The surface covered by this nanobody was made of a helix, a neighboring strand and the loops at either end of that strand. It belonged to the signal recognition particle 19 kDa protein of Thermofilum pendens. All structures and binding effects described here came from prediction, and none was measured.

Target sequence: MLKKNGFIVWPVYFDSTKPRKWRRVPRKLAVEKPTLSEIVEAVKREGFSFTVEENAKHPAYWYEVQGRVIVQANVKKSVLLKKIAENLQKIRAEQSSKRRR

Starting nanobody: QVQLVETGGGLVQPGGSLRLSCTASGFTFSSYDMNWVRQAPGKGLEWLSGIDDKGNGTSYADSVKGRFTISRDNAKNTLYLQMNSLQPDDTAVYFCARSDRWVTADNIGELDYWGQGTQVTVSS

In silico complex, binder last:
Amino acid sequence: MLKKNGFIVWPVYFDSTKPRKWRRVPRKLAVEKPTLSEIVEAVKREGFSFTVEENAKHPAYWYEVQGRVIVQANVKKSVLLKKIAENLQKIRAEQSSKRRR
Amino acid sequence: QVQLVETGGGLVQPGGSLRLSCTASGFTFSSYDMNWVRQAPGKGLEWLSGIDDKGNGTSYADSVKGRFTISRDNAKNTLYLQMNSLQPDDTAVYFCARSDRWVTADNIGELDYWGQGTQVTVSS
Repeated sequence: MLKKNGFIVWPVYFDSTKPRKWRRVPRKLAVEKPTLSEIVEAVKREGFSFTVEENAKHPAYWYEVQGRVIVQANVKKSVLLKKIAENLQKIRAEQSSKRRR
Repeated sequence: QVQLVETGGGLVQPGGSLRLSCTASGFTFSSYDMNWVRQAPGKGLEWLSGIDDKGNGTSYADSVKGRFTISRDNAKNTLYLQMNSLQPDDTAVYFCARSDRWVTADNIGELDYWGQGTQVTVSS
């Protein structure tokens, strides 16, 4: 069932440098300092509708350049976050391969 | 041979509306994210809005959120900007631009091809 407001997705959820209180995926599924653009690319791969709020500030990390993505998904939030995390891993691997060329 | 051509600019009274179009050619439009950027007289570039390649995701600058609506029609290779509630400080040249990855307001240097721009003037 889709929520009217969608699921809020913060980059900190996937940041291996953040404590478990704020990281929403296991560290092995996280990446170091994910950017908003990378999170958006990960979300795009799932085909759900989304809105990007570039100026949104996470309450614990408002000092940093944050932003968030609001995702209209028909799965549980935990399932969505896992999908995003897996896509983020792939995106980082693809970027590393291109740079080595 | 990438081309982006903006149309629909013009003179409009405060409170009025305009719809800008940007027609793309020379590339696979549906594979690229698209953006609108403006430049007011004597000012720097201001990113306004972005839309992903499939039209599933959007983002807006706070200055235009709620007044402007970005959309695209991939069958027509056309990007749109519906501008409502226009005010004199919306006066600017408006550009469409593409990117192969999602662009935020802080990284508009990632926009690789730009249109020529269309003038929007909001005045009594």

With residues numbered sequentially along each chain, not by an antibody scheme, the target's helix presented S37, V40, E41 and K44, and its strand F50 and V52. The binder's CDR2 paired with that strand through the backbone of N56 and T58, while CDR3 reached from the helix to target E54. Each step was compared with the parent sequence, meaning the best design up to that point.

## Step 1: Position 102

W102->F, in the binder's CDR3, was disfavored by the calculation. The tryptophan had rested against target V40 and V52, with backbone hydrogen bonds to S37 and E41. The phenylalanine variant could not be placed reliably, so its contacts were unknown.

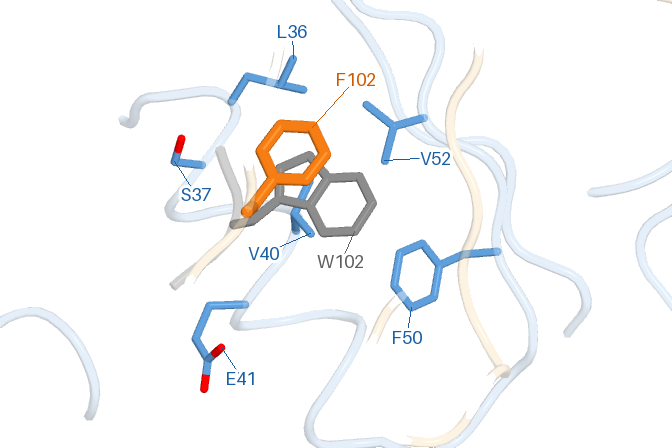
W102->F near target V40, E41 and V52, with the old side chain gray, the new one orange and target residues blue. Here and below, any dashes link polar atoms that lie close in one sampled model; some don't hold up in repeat predictions, and the text doesn't count them.

## Step 2: Position 105

A105->R, also in CDR3, made little difference and was not kept. Arginine preserved alanine's backbone hydrogen bond to target E54 and added a salt bridge to it, plus hydrogen bonds to target N55 and Q66. The cost of immobilizing a long, well-solvated side chain may have offset these gains.

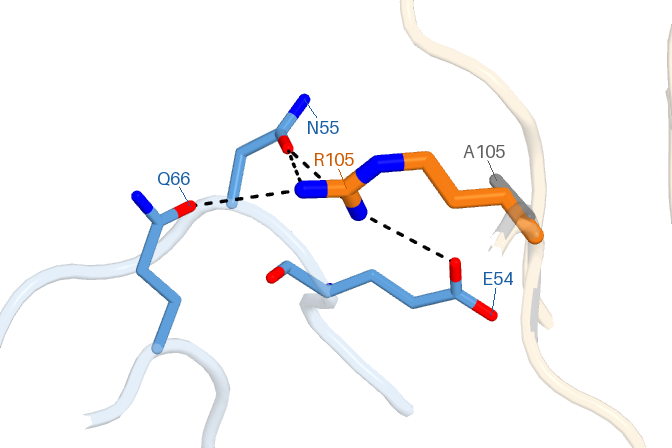
A105->R with target E54, N55 and Q66.

## Step 3: Position 53

The calculation disfavored D53->E in CDR2. Aspartate had formed a salt bridge with target K44. Glutamate offered the same charge with a longer reach, but no dependable model emerged to show where it went.

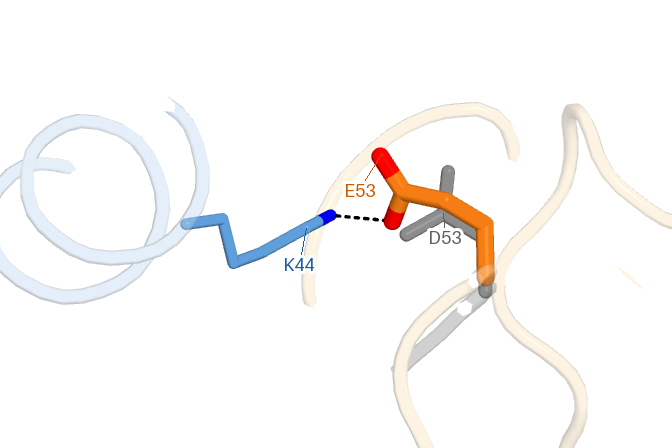
D53->E beside target K44.

## Step 4: Position 53

D53->G was favored and entered the parent sequence. The salt bridge to target K44 disappeared, and glycine made no lasting contact in its place. Because binder D33 also paired with that lysine, another acid may have been worth less than a loop with more conformational freedom.

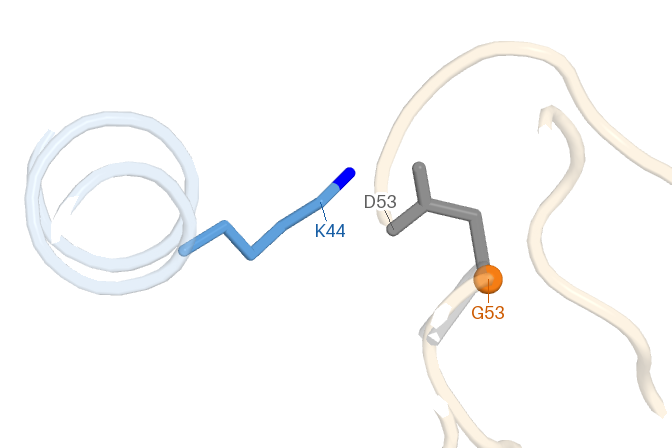
D53->G beside target K44.

## Step 5: Position 59

S59->V, in CDR2, came out disfavored. Serine had both touched target V52 and hydrogen-bonded to its backbone. Valine kept the touch but had no hydroxyl for the bond, a plausible reason for the decline. Binder A105 also lost its backbone hydrogen bond to target E54, and binder D106 came near that like-charged residue.

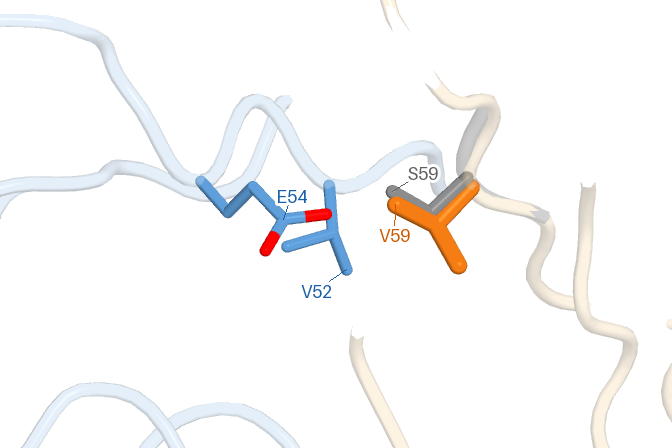
S59->V with target V52 and E54.

## Step 6: Position 105

A105->Y was disfavored by the calculation. Tyrosine lay against target E54 without the backbone hydrogen bond that alanine had made. The bulky ring may have displaced the loop, and a new hydrogen bond from binder S59 to that glutamate apparently did not compensate.

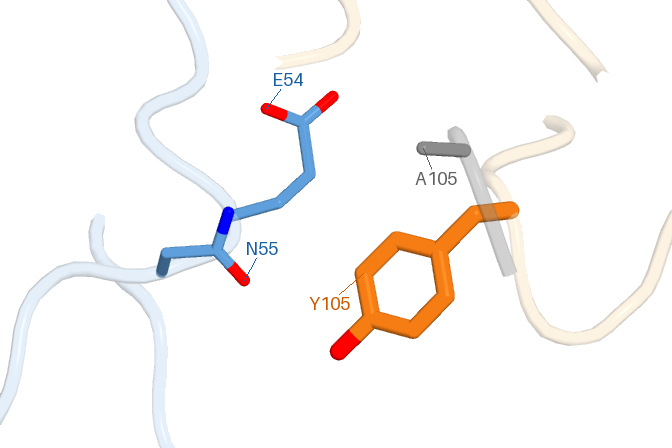
A105->Y with target E54 and N55.

## Step 7: Position 102

The calculation strongly disfavored W102->V. In the parent sequence, tryptophan covered target V40, F50 and V52 and made a backbone hydrogen bond to E41. The variant gave no trustworthy arrangement, though valine was probably too small to span this hydrophobic patch between helix and strand.

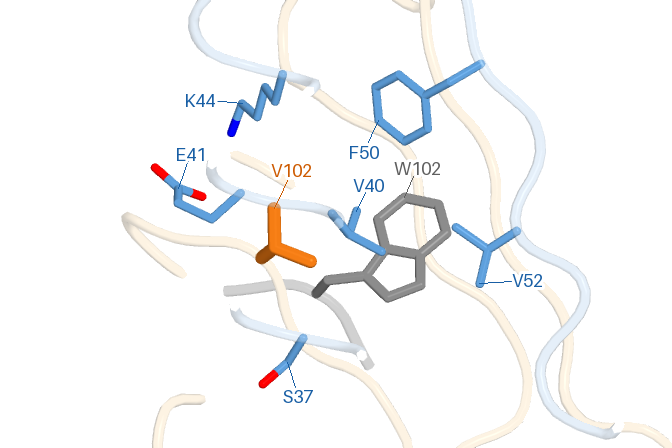
W102->V among target V40, E41, F50 and V52.

## Step 8: Position 100

D100->L, in CDR3, was strongly favored and joined G53 in the parent sequence. Aspartate had made no persistent target contact, and leucine only grazed target K44, while binder W102 lost touch with target F50. The contacts did not explain so large a gain. Replacing a charge with a hydrophobic side chain may have helped organize the loop itself.

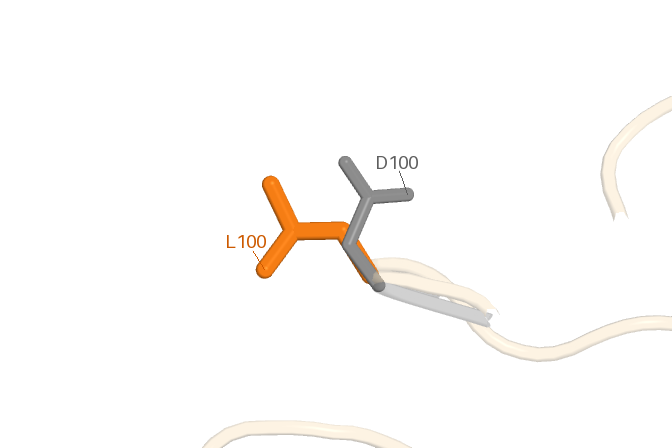
D100->L, with no target residue near enough to be drawn.

## Step 9: Position 101

Next door, R101->K was disfavored. Arginine had brushed target E41, whereas lysine brushed both E41 and the positively charged K44. Binder T69 gained contact with target M1, but hydrogen bonds from binder N56 and D62 to target G47 and N55, respectively, were lost. Those distant losses may have mattered more than the conserved charge.

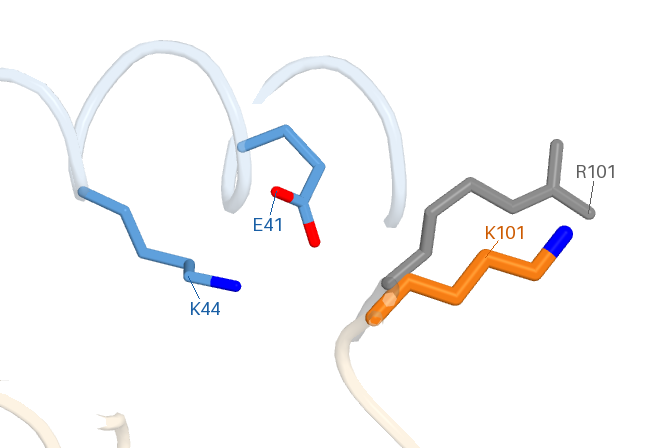
R101->K with target E41 and K44.

## Step 10: Position 59

S59->L proved heavily disfavored. Leucine could not supply serine's side-chain hydrogen bond to the backbone of target V52, and its branched bulk may have crowded the strand. Without a reliable model of the complex, that remained an inference.

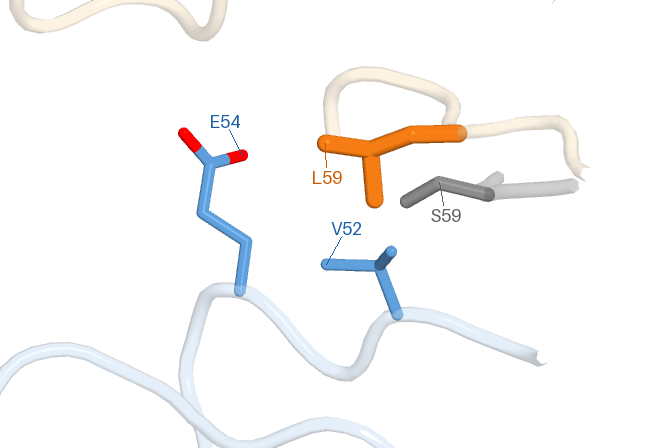
S59->L with target V52 and E54.

## Step 11: Position 57

G57->A, in CDR2, was strongly disfavored by the calculation. Glycine had only light contact with target F50, but it sat between the binder's strand-pairing residues, N56 and T58. The variant's placement was uncertain; perhaps even a methyl group interfered with the close approach or backbone shape needed there.

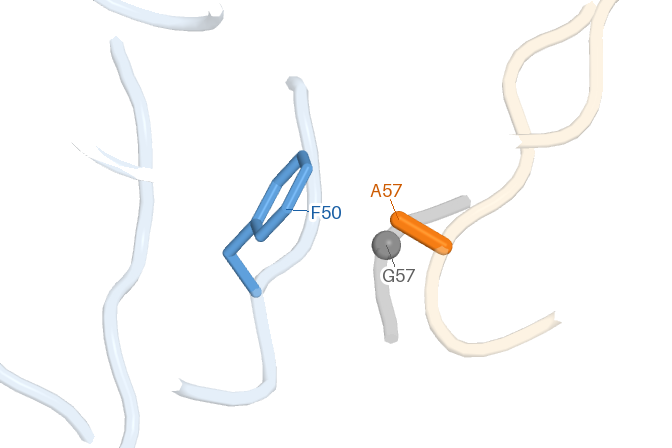
G57->A beside target F50.

## Step 12: Position 59

The calculation slightly disfavored S59->M. Methionine lay against target V52 and E54 but gave up serine's hydrogen bond. Binder T104 gained a hydrogen bond to target E54, while binder N56 and D62 lost theirs to target G47 and N55. A flexible, unbranched chain may have been easier to accommodate than valine or leucine.

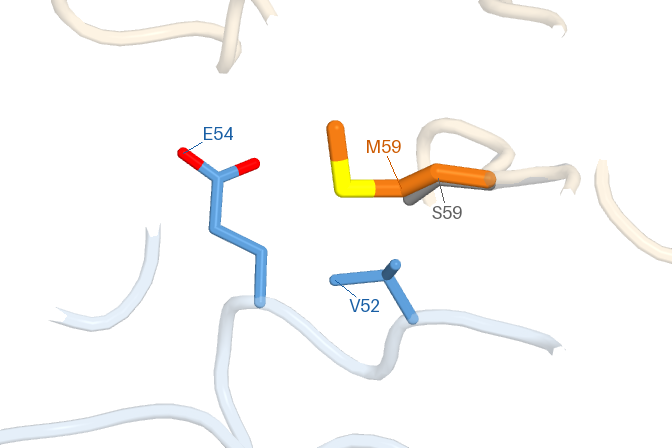
S59->M with target V52 and E54.

## Step 13: Position 56

N56->I, in CDR2, was neither favored nor disfavored, so asparagine stayed. Isoleucine replaced the hydrogen bond to target G47 with simple packing and lost contact with F48, but retained the backbone pairing with F50. Binder W102 meanwhile regained contacts with target S37 and F50. The main chain at position 56 seemed to matter more than its side chain.

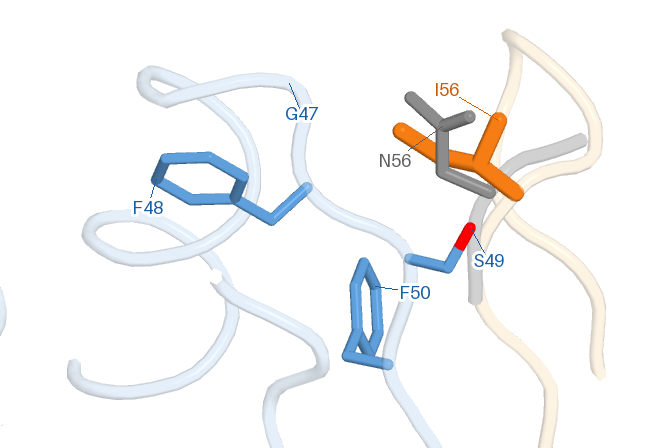
N56->I along target G47, F48, S49 and F50.

## Step 14: Position 104

T104->E, in CDR3, was disfavored by a wide margin. Threonine had leaned on target E54. Glutamate did so too and also reached target V52, but it brought two negative charges together. That repulsion probably outweighed both the added packing and a new backbone hydrogen bond between binder D106 and target E54.

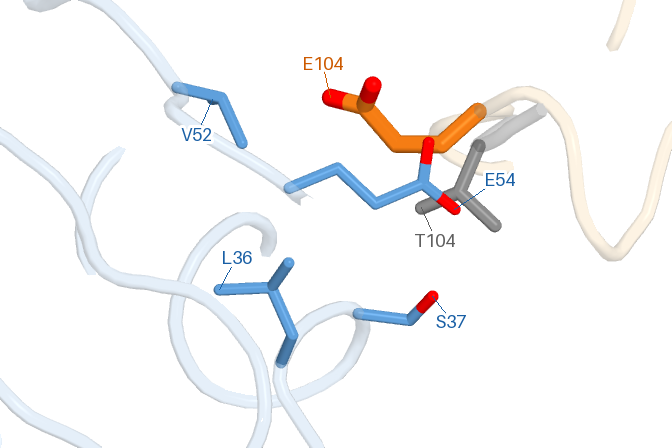
T104->E with target L36, S37, V52 and E54.

## Step 15: Position 100

L100->T was disfavored. Both residues only skimmed target K44, and the variant even gained a salt bridge from binder K65 to target E53, along with contact between binder W102 and target F50. Again the contacts gave no explanation, although leucine's advantage over both aspartate and threonine suggested a preference for hydrophobic bulk.

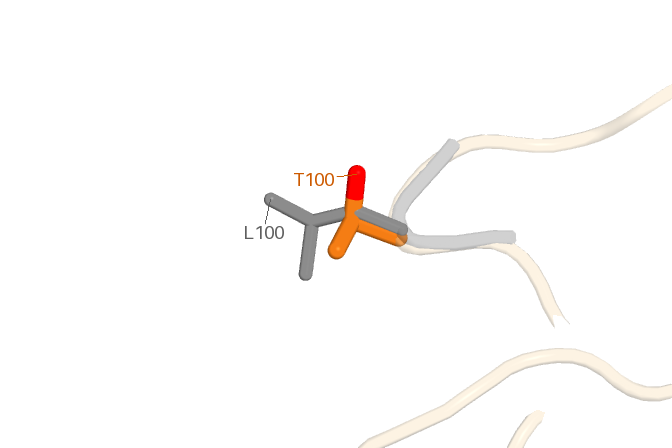
L100->T, with no target residue within drawing range.

## Step 16: Position 101

The calculation was essentially indifferent to R101->Y, and arginine remained. Tyrosine settled more fully against target E41, which arginine had only just reached. A positive charge therefore seemed dispensable; the flat group shared by arginine and tyrosine, and missing from lysine, may have been the useful feature.

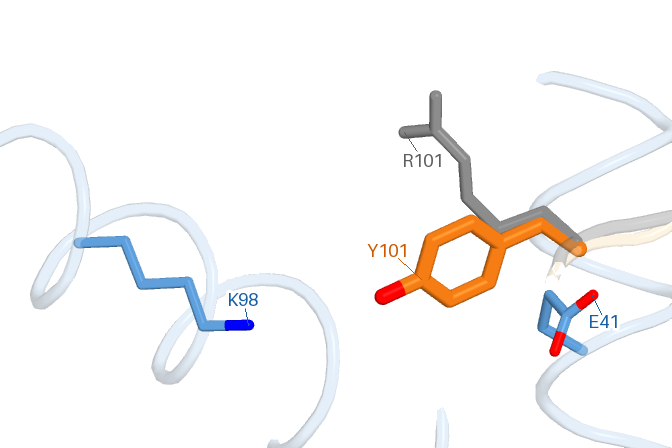
R101->Y with target E41 and K98.

## Step 17: Position 102

W102->F, now made in a parent sequence carrying G53 and L100, was strongly disfavored. Like tryptophan, phenylalanine contacted target V40 and V52 and made a backbone hydrogen bond to E41. Binder D62 and N107 gained contacts with target N55 and S37, but binder S59 lost its hydrogen bond to target V52, and binder N56 left target F48. The smaller ring may have filled the patch less well and shifted the seating of CDR2.

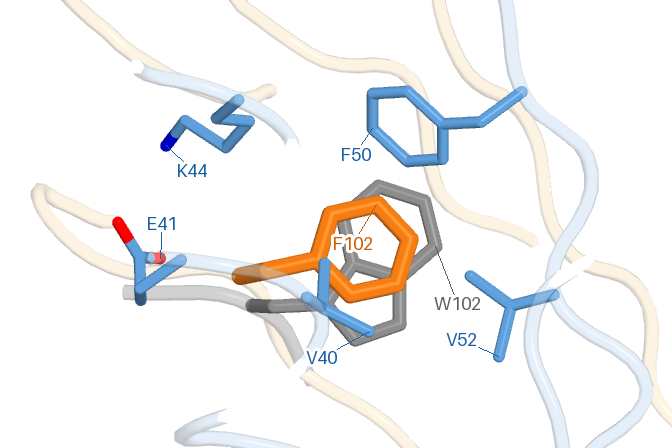
W102->F among target V40, E41, K44, F50 and V52.

## Step 18: Position 57

The calculation sharply disfavored G57->V. Where glycine had sat lightly against target F50, valine yielded no credible bound arrangement. Together with the alanine result, this suggested that the position had little tolerance for a side chain.

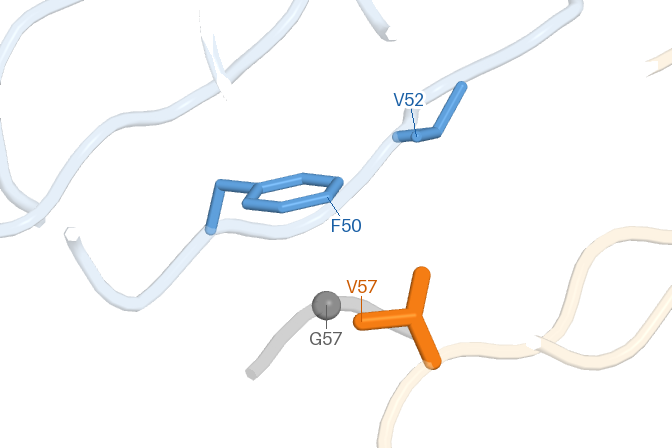
G57->V with target F50 and V52.

## Step 19: Position 105

A105->S was favored by the calculation and carried forward. Serine retained the backbone hydrogen bond to target E54 and also bonded to it through its hydroxyl. A small donor apparently suited this acidic spot without the bulk of tyrosine or the flexibility of arginine.

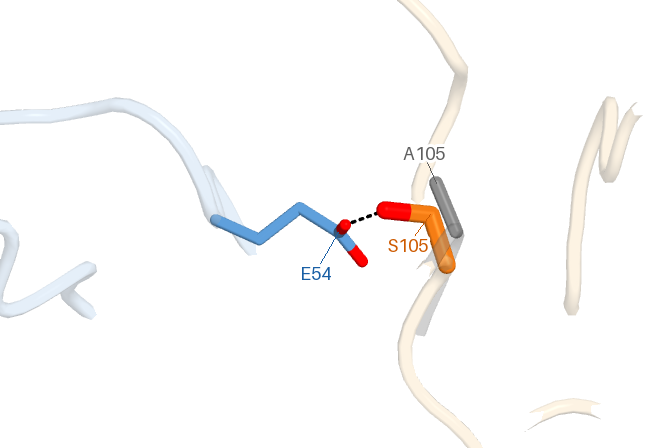
A105->S beside target E54.

## The resulting design

The best design overall carried D53->G + D100->L + A105->S. The calculation strongly favored it over the starting nanobody, and its interface was predicted with moderate confidence.

Final nanobody: QVQLVETGGGLVQPGGSLRLSCTASGFTFSSYDMNWVRQAPGKGLEWLSGIDGKGNGTSYADSVKGRFTISRDNAKNTLYLQMNSLQPDDTAVYFCARSLRWVTSDNIGELDYWGQGTQVTVSS

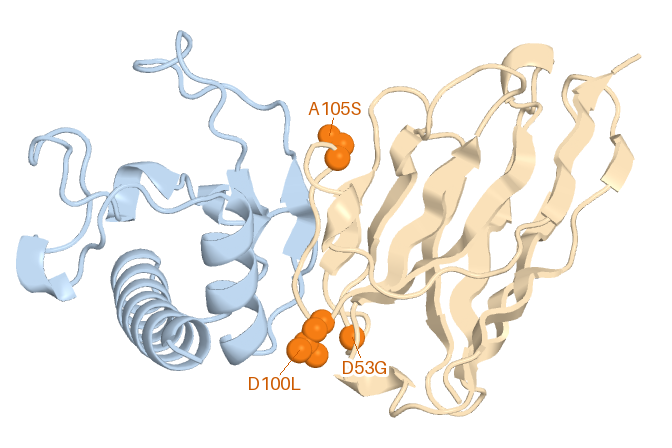
The whole final complex, with the target pale blue, the binder pale orange and side chains that differed from the start as orange spheres.

## What this target wanted from a binder

The predictions favored a binder that paired with the target's strand and covered the hydrophobic patch beside it. In CDR2, that meant backbone hydrogen bonds from positions 56 and 58 to target F50 and V52, glycine at 57, and serine's small hydroxyl at 59. In CDR3, it meant tryptophan at 102 over target V40 and V52, and a small hydrogen-bond donor at 105 for target E54. Binder D33, D52 and D62 also met the target, at K44, F50 and N55, but were never varied.

At the binder's periphery, the predictions preferred glycine at 53 and leucine at 100 to the original acids, despite little direct contact, and they tolerated isoleucine at 56 and tyrosine at 101. They argued against shrinking 102, adding a side chain at 57, or making 59 hydrophobic, especially with a branched residue. They also disfavored lysine at 101, tyrosine at 105, and a negative charge at 104, next to the target's own E54.